# Shaping a nanobody against a Zn-ribbon OB-fold protein

An exposed β-sheet poses a mixed chemical problem: a binder must cover nonpolar side chains while accommodating the polar and charged groups between them. Here the sheet belonged to a bacterial Zn-ribbon domain-containing OB-fold protein, and the binder was a nanobody. All structures and binding effects described here were computed, not measured in a laboratory.

Target sequence, possibly one domain of the protein: MNNAHALAGDPYVAAFPENLPFWEAAARGRLLLPRCADCGQAHWHPRAHCPYCRSEAVRWEEASGRGTIHACTVIRRPDSHCVLAYVQVEEGPLMMTNIIDAAPEDLHIGMAVRCDFRATAEGRHAPVFRPA

Starting nanobody: QVQLQESGGGLVQAGGSLRLSCAASGTIDNVILSGWYRQAPGKERELVAGIEFNGFTDYADSVKGRFTISRDNAKNTVYLQMNSLKPEDTAVYYCAVLGFDRGGGFKPYEYWGQGTQVTVSS

The two are predicted to dock like this:
């Protein structure tokens, strides 16, 4: 069973089957973003329709993976921490995500980050960001 | 205004199971983390299990392998399946959601439920 078949059974993928290309690319370490051919804007939380102009002319494009922290918060635990964030990617959108491999004291708004991927228990590779 | 409501608590014998549910009474945008916390008498509130918007989960060491967090996105409801319960699991269990207020300058927000009692008898 190939990765595309396993992904089709994943509830997070099944909820938006039009997003399968994103997850397939993510499994190969590539970040795709949806871009509207009519208004030129990329968006995040990929949808088949552009949220700005309602066009159906949405195409996948490979993103650079570079961005900056727009907002973040740290959830501290006795032996670890979790960083939740919005990252503004170079292509324009804000992505809700995690920051990994950074000490909480080193985090700041505007900090340069680059995309990486972390596997979920179901086998999806979800985008995360780390210090550039 | 959003209210979180926990359900599914109660009294159960050691080794038993319970399933907690947490439902929101309103629309919550930009939730990034949902979780279950617990507080036993005389102790600080601790994270039991968390589930992030993308499906990443985390568990306290004391519950790993026994508890499972899950979310029904269509119902905006978070569940905690608790198996192999021990007297040490006795506590008030609280649901919480964390996110960012995009309209308010991306300030973090937290909403908490009122809690549901779980009592595990030996």
């Amino acid at each position: 069973m190939n990765n595309a078949h396993a992904l089709a059974g994943d509830p997070y993928v099944a909820a938006f089957p039009e997003n399968l290309p994103f997850w397939e690319a993510a499994a190969r370490g590539r970040l795709l973003l949806p871009r509207c051919a009519d208004c030129g804007q990329a968006h995040w939380h990929p949808r088949a329709h552009c949220p700005y102009c309602r066009s159906e002319a949405v195409r996948w494009e490979e993103a650079s993976g570079r961005g900056t922290i727009h907002a973040c918060t740290v959830i501290r635990r006795p032996d670890s921490h979790c960083v939740l964030a919005y990252v503004q990617v170079e292509e324009g959108p804000l992505m809700m995500t995690n920051i990994i491999d950074a000490a909480p004291e080193d985090l700041h708004i505007g900090m340069a980050v680059r995309c990486d991927f972390r596997a979920t228990a179901e086998g999806r590779h979800a985008p995360v960001f780390r210090p550039a | 205004q959003v209210q979180l409501q926990e359900s599914g608590g109660g009294l159960v014998q050691a080794g038993g199971s319970l399933r907690l549910s947490c439902a929101a009474s309103g629309t919550i945008d930009n939730v990034i983390l949902s979780g279950w916390y617990r507080q036993a008498p005389g102790k600080e509130r601790e994270l039991v299990a968390g589930i992030e918007f993308n499906g990443f989960t985390d568990y306290a060491d004391s519950v790993k392998g026994r508890f499972t967090i899950s979310r029904d996105n269509a119902k905006n409801t978070v569940y905690l399946q608790m198996n192999s319960l021990k007297p040490e699991d006795t506590a008030v269990y609280y649901c919480a959601v964390l996110g960012f207020d995009r309209g308010g300058g991306f300030k973090p927000y937290e909403y908490w439920g009122q809690g549901t009692q779980v009592t595990v008898s030996s």

Residues are numbered sequentially along each chain, without an antibody numbering scheme. Each variant was made from, and compared with, the current lead, meaning the best nanobody so far.

## The CDR3 edge and the CDR2 contacts

R102→W, in CDR3, made predicted binding much weaker. Arginine had rested against target Y86, whereas the tryptophan variant could not be placed reliably on the target. A rigid ring may fit this edge less easily than a flexible chain.

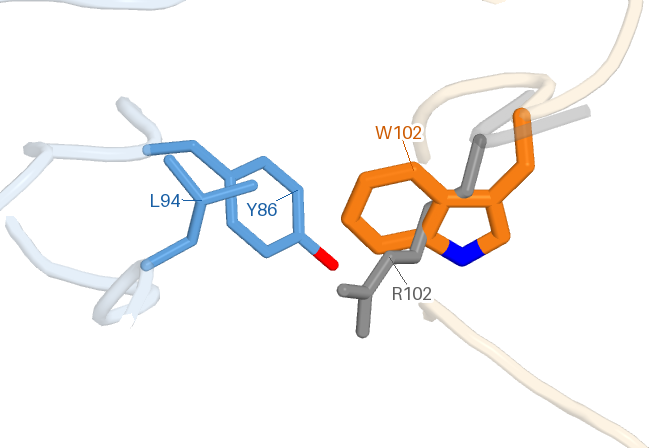
R102→W beside target Y86 and L94, with the old side chain gray, the new one orange and target residues blue. These views use one predicted model apiece and draw its polar contacts as dashes; the text follows the consensus of the predictions, so the two can differ.

F56→Y, in CDR2, scored far below the starting design. Phenylalanine had lain against target R118, T120, A126 and V128, and the variant had no dependable binding geometry. Tyrosine adds only a hydroxyl, so this spot may lack the room or a hydrogen-bond partner for it.

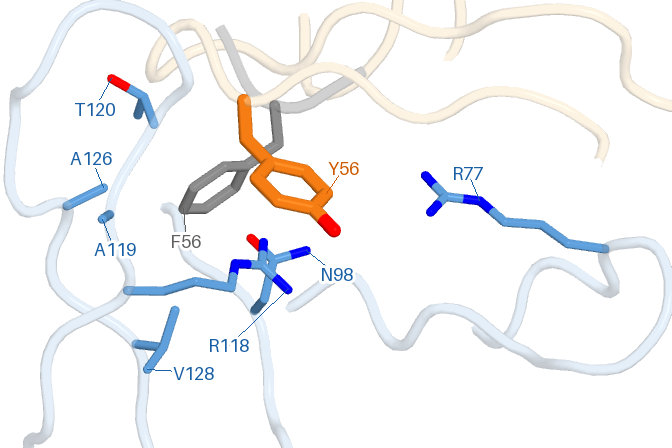
F56→Y among target R118, T120, A126 and V128.

With E52→I, also in CDR2, the modelled interaction got much weaker. Glutamate had touched target L84 and hydrogen-bonded to target N98. Isoleucine's side chain cannot make that bond, a plausible cost, although the variant's placement was too uncertain to confirm it.

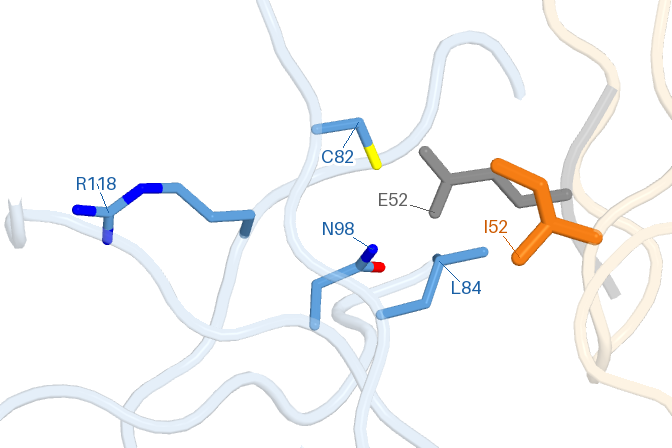
E52→I near target C82, L84, N98 and R118.

D58→W scored above the starting design and became the current lead. This CDR2 aspartate had formed a salt bridge with target R77; tryptophan lay against both R77 and its neighbor P78. A broad ring over arginine and proline may be worth more than an exposed ion pair that competes with water. The gain came despite lost contacts elsewhere, including that of binder L47 with target R77.

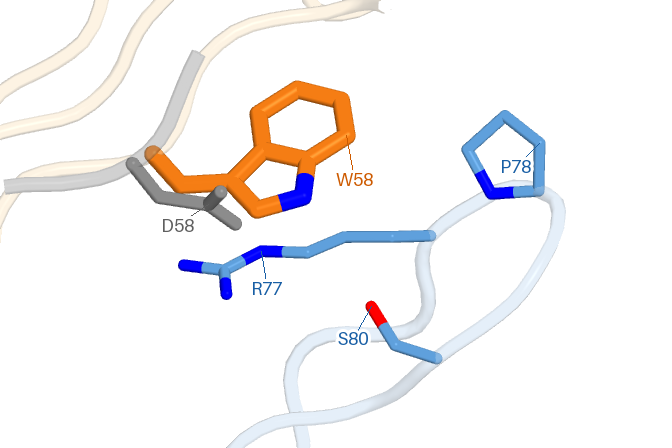
D58→W beside target R77, P78 and S80.

F56→D was expected to hurt badly. The ring's packing against target R118, A119, T120 and A126 gave way to a carboxylate near target E122, and binder N54 lost its hydrogen bond to target N98. Lost packing and repulsion between negative charges probably both contributed.

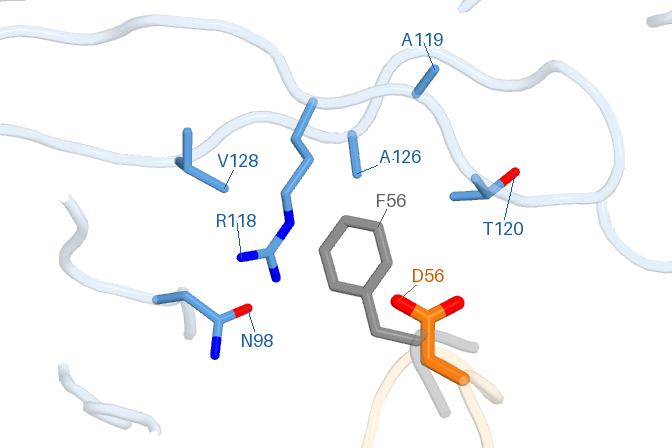
F56→D among target N98, R118, T120 and A126.

Predicted binding was far weaker with E52→K. Glutamate's contacts with target L84 and N98 were replaced by no trustworthy arrangement. Reversing the charge may be costly with target R118 nearby.

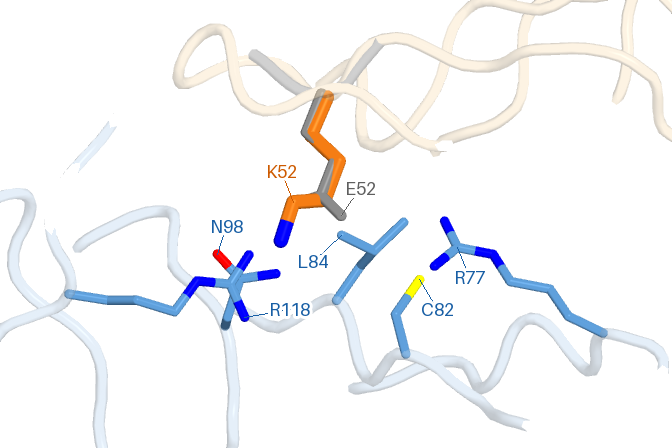
E52→K, with the variant laid onto the earlier design's pose, near target L84, N98 and R118.

## CDR1 and its neighbors over the central strands

L33→V, in CDR1, scored below the current lead. Both side chains reached target I75 and L84, so the contacts alone did not explain the drop. The shorter valine may have covered this nonpolar patch less fully.

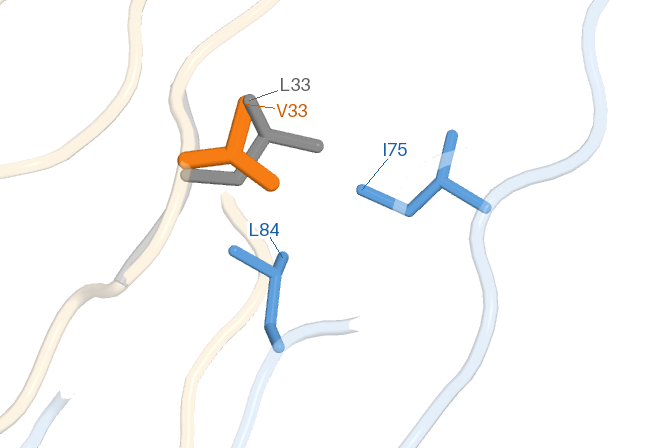
L33→V against target I75 and L84.

E52→Y + R102→L greatly weakened the modelled interaction. The glutamate had engaged target L84 and N98, and the arginine target Y86, but the variant's contacts could not be established. Neither change was tried alone, so the blame could not be divided.

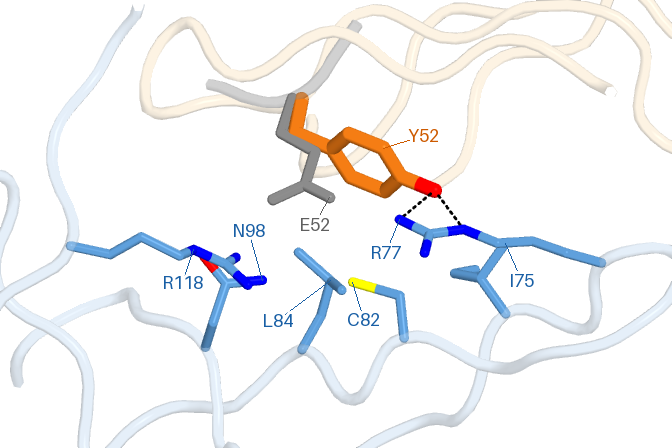
E52→Y near target C82, L84, N98 and R118.

I32→A strengthened predicted binding and joined W58 in the current lead. Alanine in this CDR1 position still touched target L84 and M96. Elsewhere, binder R71 gained a hydrogen bond to target Y12 and binder P108 met target T73, while some contacts lapsed, including binder R102 with target Y86. Trimming the side chain may have let the nanobody settle more comfortably on the sheet.

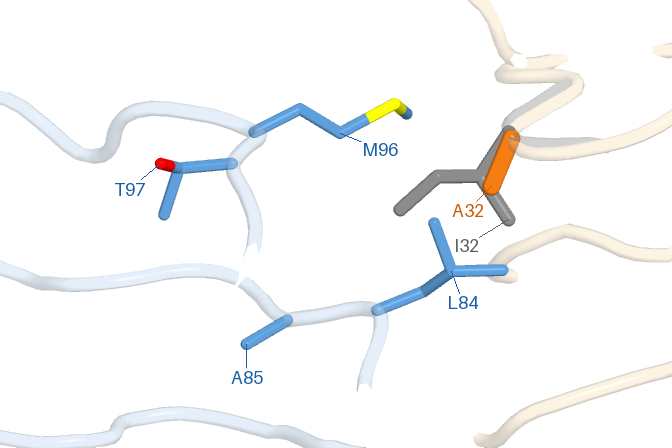
I32→A beside target L84, A85, M96 and T97.

## Loop residues around the central patch

F106→Y, in CDR3, left predicted binding about the same and was not carried forward. Either ring lay against target H70, Y86 and L94. Unlike at binder position 56, an extra hydroxyl seemed tolerable, perhaps because it could face water.

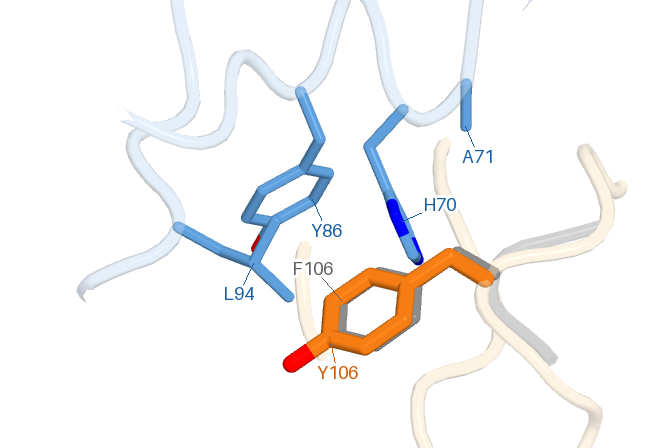
F106→Y near target H70, Y86 and L94.

G55→Y, in CDR2, was expected to hurt. Glycine had only grazed target Y12, while tyrosine reached target A126. However, binder A32 lost target M96, and binder L33 and E52 lost target L84. The added bulk may have gained peripheral contacts by lifting the loops off the center.

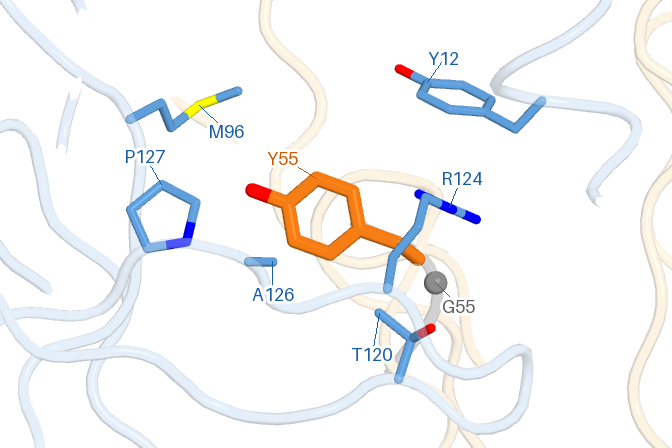
G55→Y among target Y12, R124 and A126.

The modelled interaction got weaker with F100→D. This CDR3 ring had spanned target A71, C72 and T73 on one strand and L84, A85 and Y86 on another. Aspartate instead hydrogen-bonded to target Y86, while binder N30 lost its own bond to that residue. A small charged group was probably a poor substitute for broad nonpolar cover.

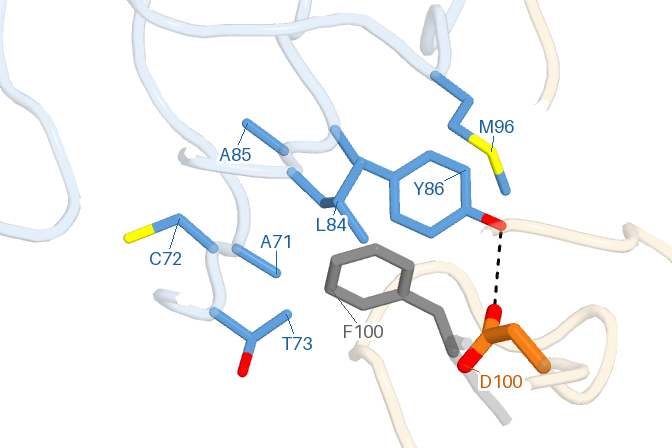
F100→D over target A71, T73, L84 and Y86.

## The nonpolar surface around target I75 and L84

L33→P scored far below the current lead. Proline kept leucine's contact with target L84, but binder A32 left target L84 and M96, and binder N30 lost its hydrogen bond to target Y86. Proline restricts the backbone and may have distorted CDR1 more than new contacts in other loops could offset.

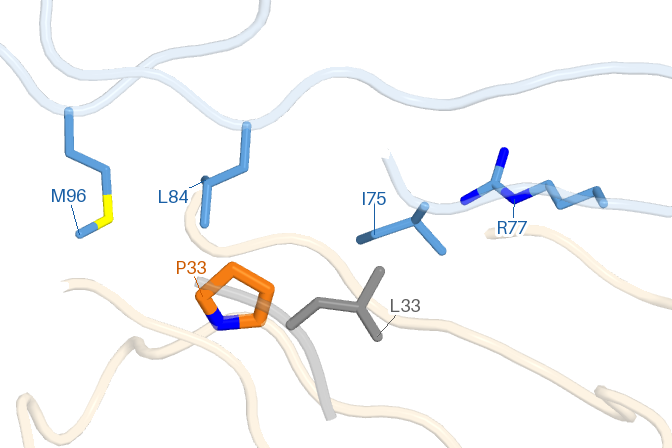
L33→P near target I75, L84 and M96.

L33→W + L98→V made the modelled interaction stronger, and both changes entered the current lead. Tryptophan covered target I75 as well as L84, while the smaller valine in CDR3 kept leucine's contact with target I75. Binder E52 shifted from target L84 to C82, and binder R71 lost its bond to target Y12. Valine may have made room for the ring, but neither change was isolated.

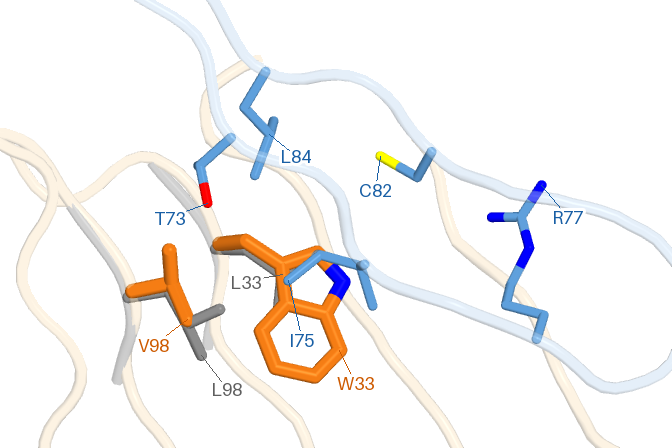
L33→W + L98→V around target T73, I75, C82 and L84.

Predicted binding was weaker with A32→I + F53→V. Isoleucine touched target L84 and M96, as alanine had. In CDR2, valine gave up the ring's packing against target L84, M96 and T97, making a backbone hydrogen bond to target Y12 instead. Either the lost ring or the restored bulk at position 32 could have been responsible.

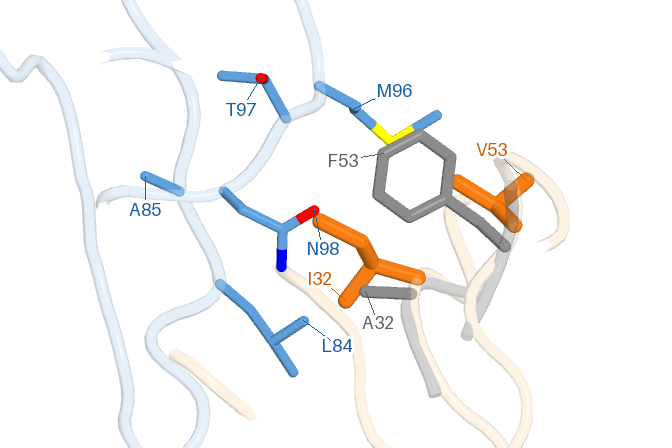
A32→I + F53→V beside target L84, M96 and T97.

W33→F scored about level with the current lead, which kept its tryptophan. Both rings covered target I75 and L84, suggesting that tryptophan's extra size and ring nitrogen were dispensable.

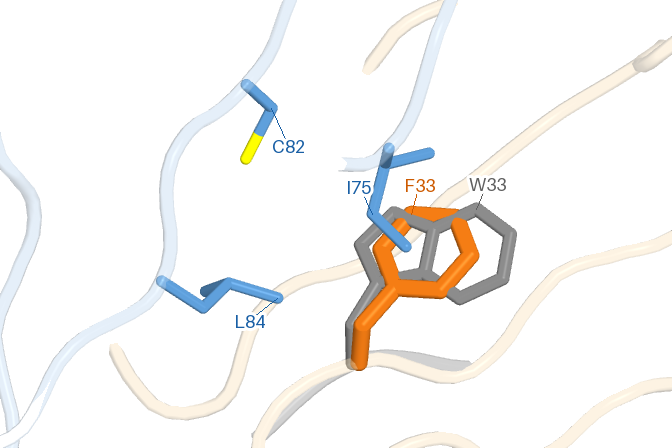
W33→F against target I75, C82 and L84.

## CDR3 around target Y86

F100→I + F106→M made little difference to predicted binding and was not kept. Isoleucine retained target A71, L84, A85 and Y86, losing C72 and T73 but adding M96. Methionine traded target H70, Y86 and L94 for C72, L107 and I109, and binder R102 gained a backbone hydrogen bond to target H70. This surface apparently accepted more than one nonpolar arrangement.

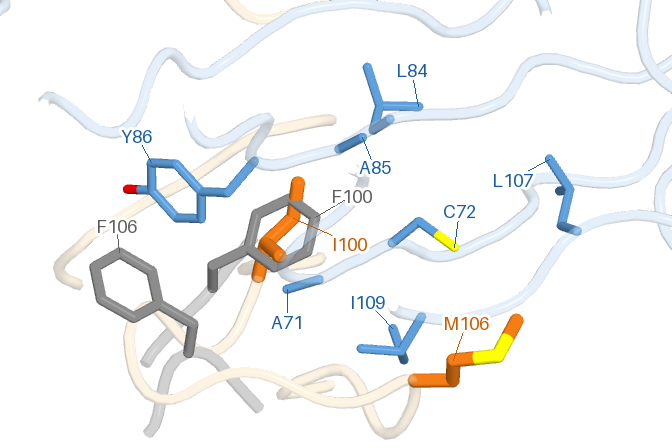
F100→I + F106→M among target C72, L84, Y86, L107 and I109.

## The whole interface

The best design carried I32→A + L33→W + D58→W + L98→V. It scored far above the starting nanobody, and its interface was predicted with confidence.

Final nanobody: QVQLQESGGGLVQAGGSLRLSCAASGTIDNVAWSGWYRQAPGKERELVAGIEFNGFTWYADSVKGRFTISRDNAKNTVYLQMNSLKPEDTAVYYCAVVGFDRGGGFKPYEYWGQGTQVTVSS

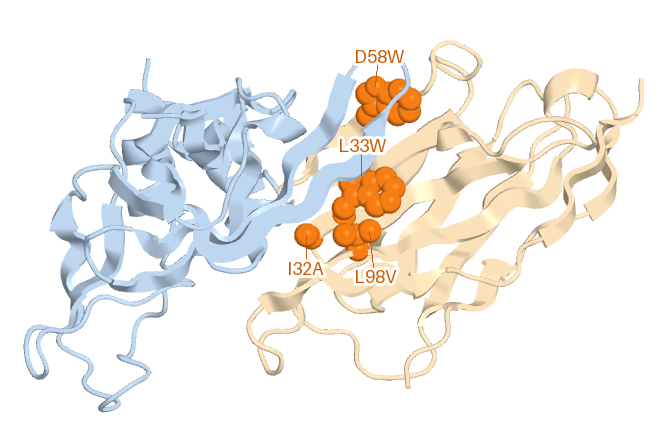
The final complex, with the target pale blue, the binder pale orange and side chains that differ from the start as orange spheres.

The predictions favored nonpolar cover over target I75, L84, Y86 and M96. On the binder, that meant a small residue at 32, an aromatic at 33 paired with valine at 98, and hydrophobic side chains at 100 and 106, not necessarily rings. Phenylalanine stayed at 53, although it was never changed alone.

In CDR2, they favored tryptophan at 58 against target R77 and P78, phenylalanine at 56, and glutamate at 52. In the final model, that glutamate formed a salt bridge with target R118 and, like binder N54, hydrogen-bonded to target N98.

The predictions argued against replacing binder E52, or placing tyrosine at 55 or 56, aspartate at 56 or 100, valine or proline at 33, or tryptophan at 102.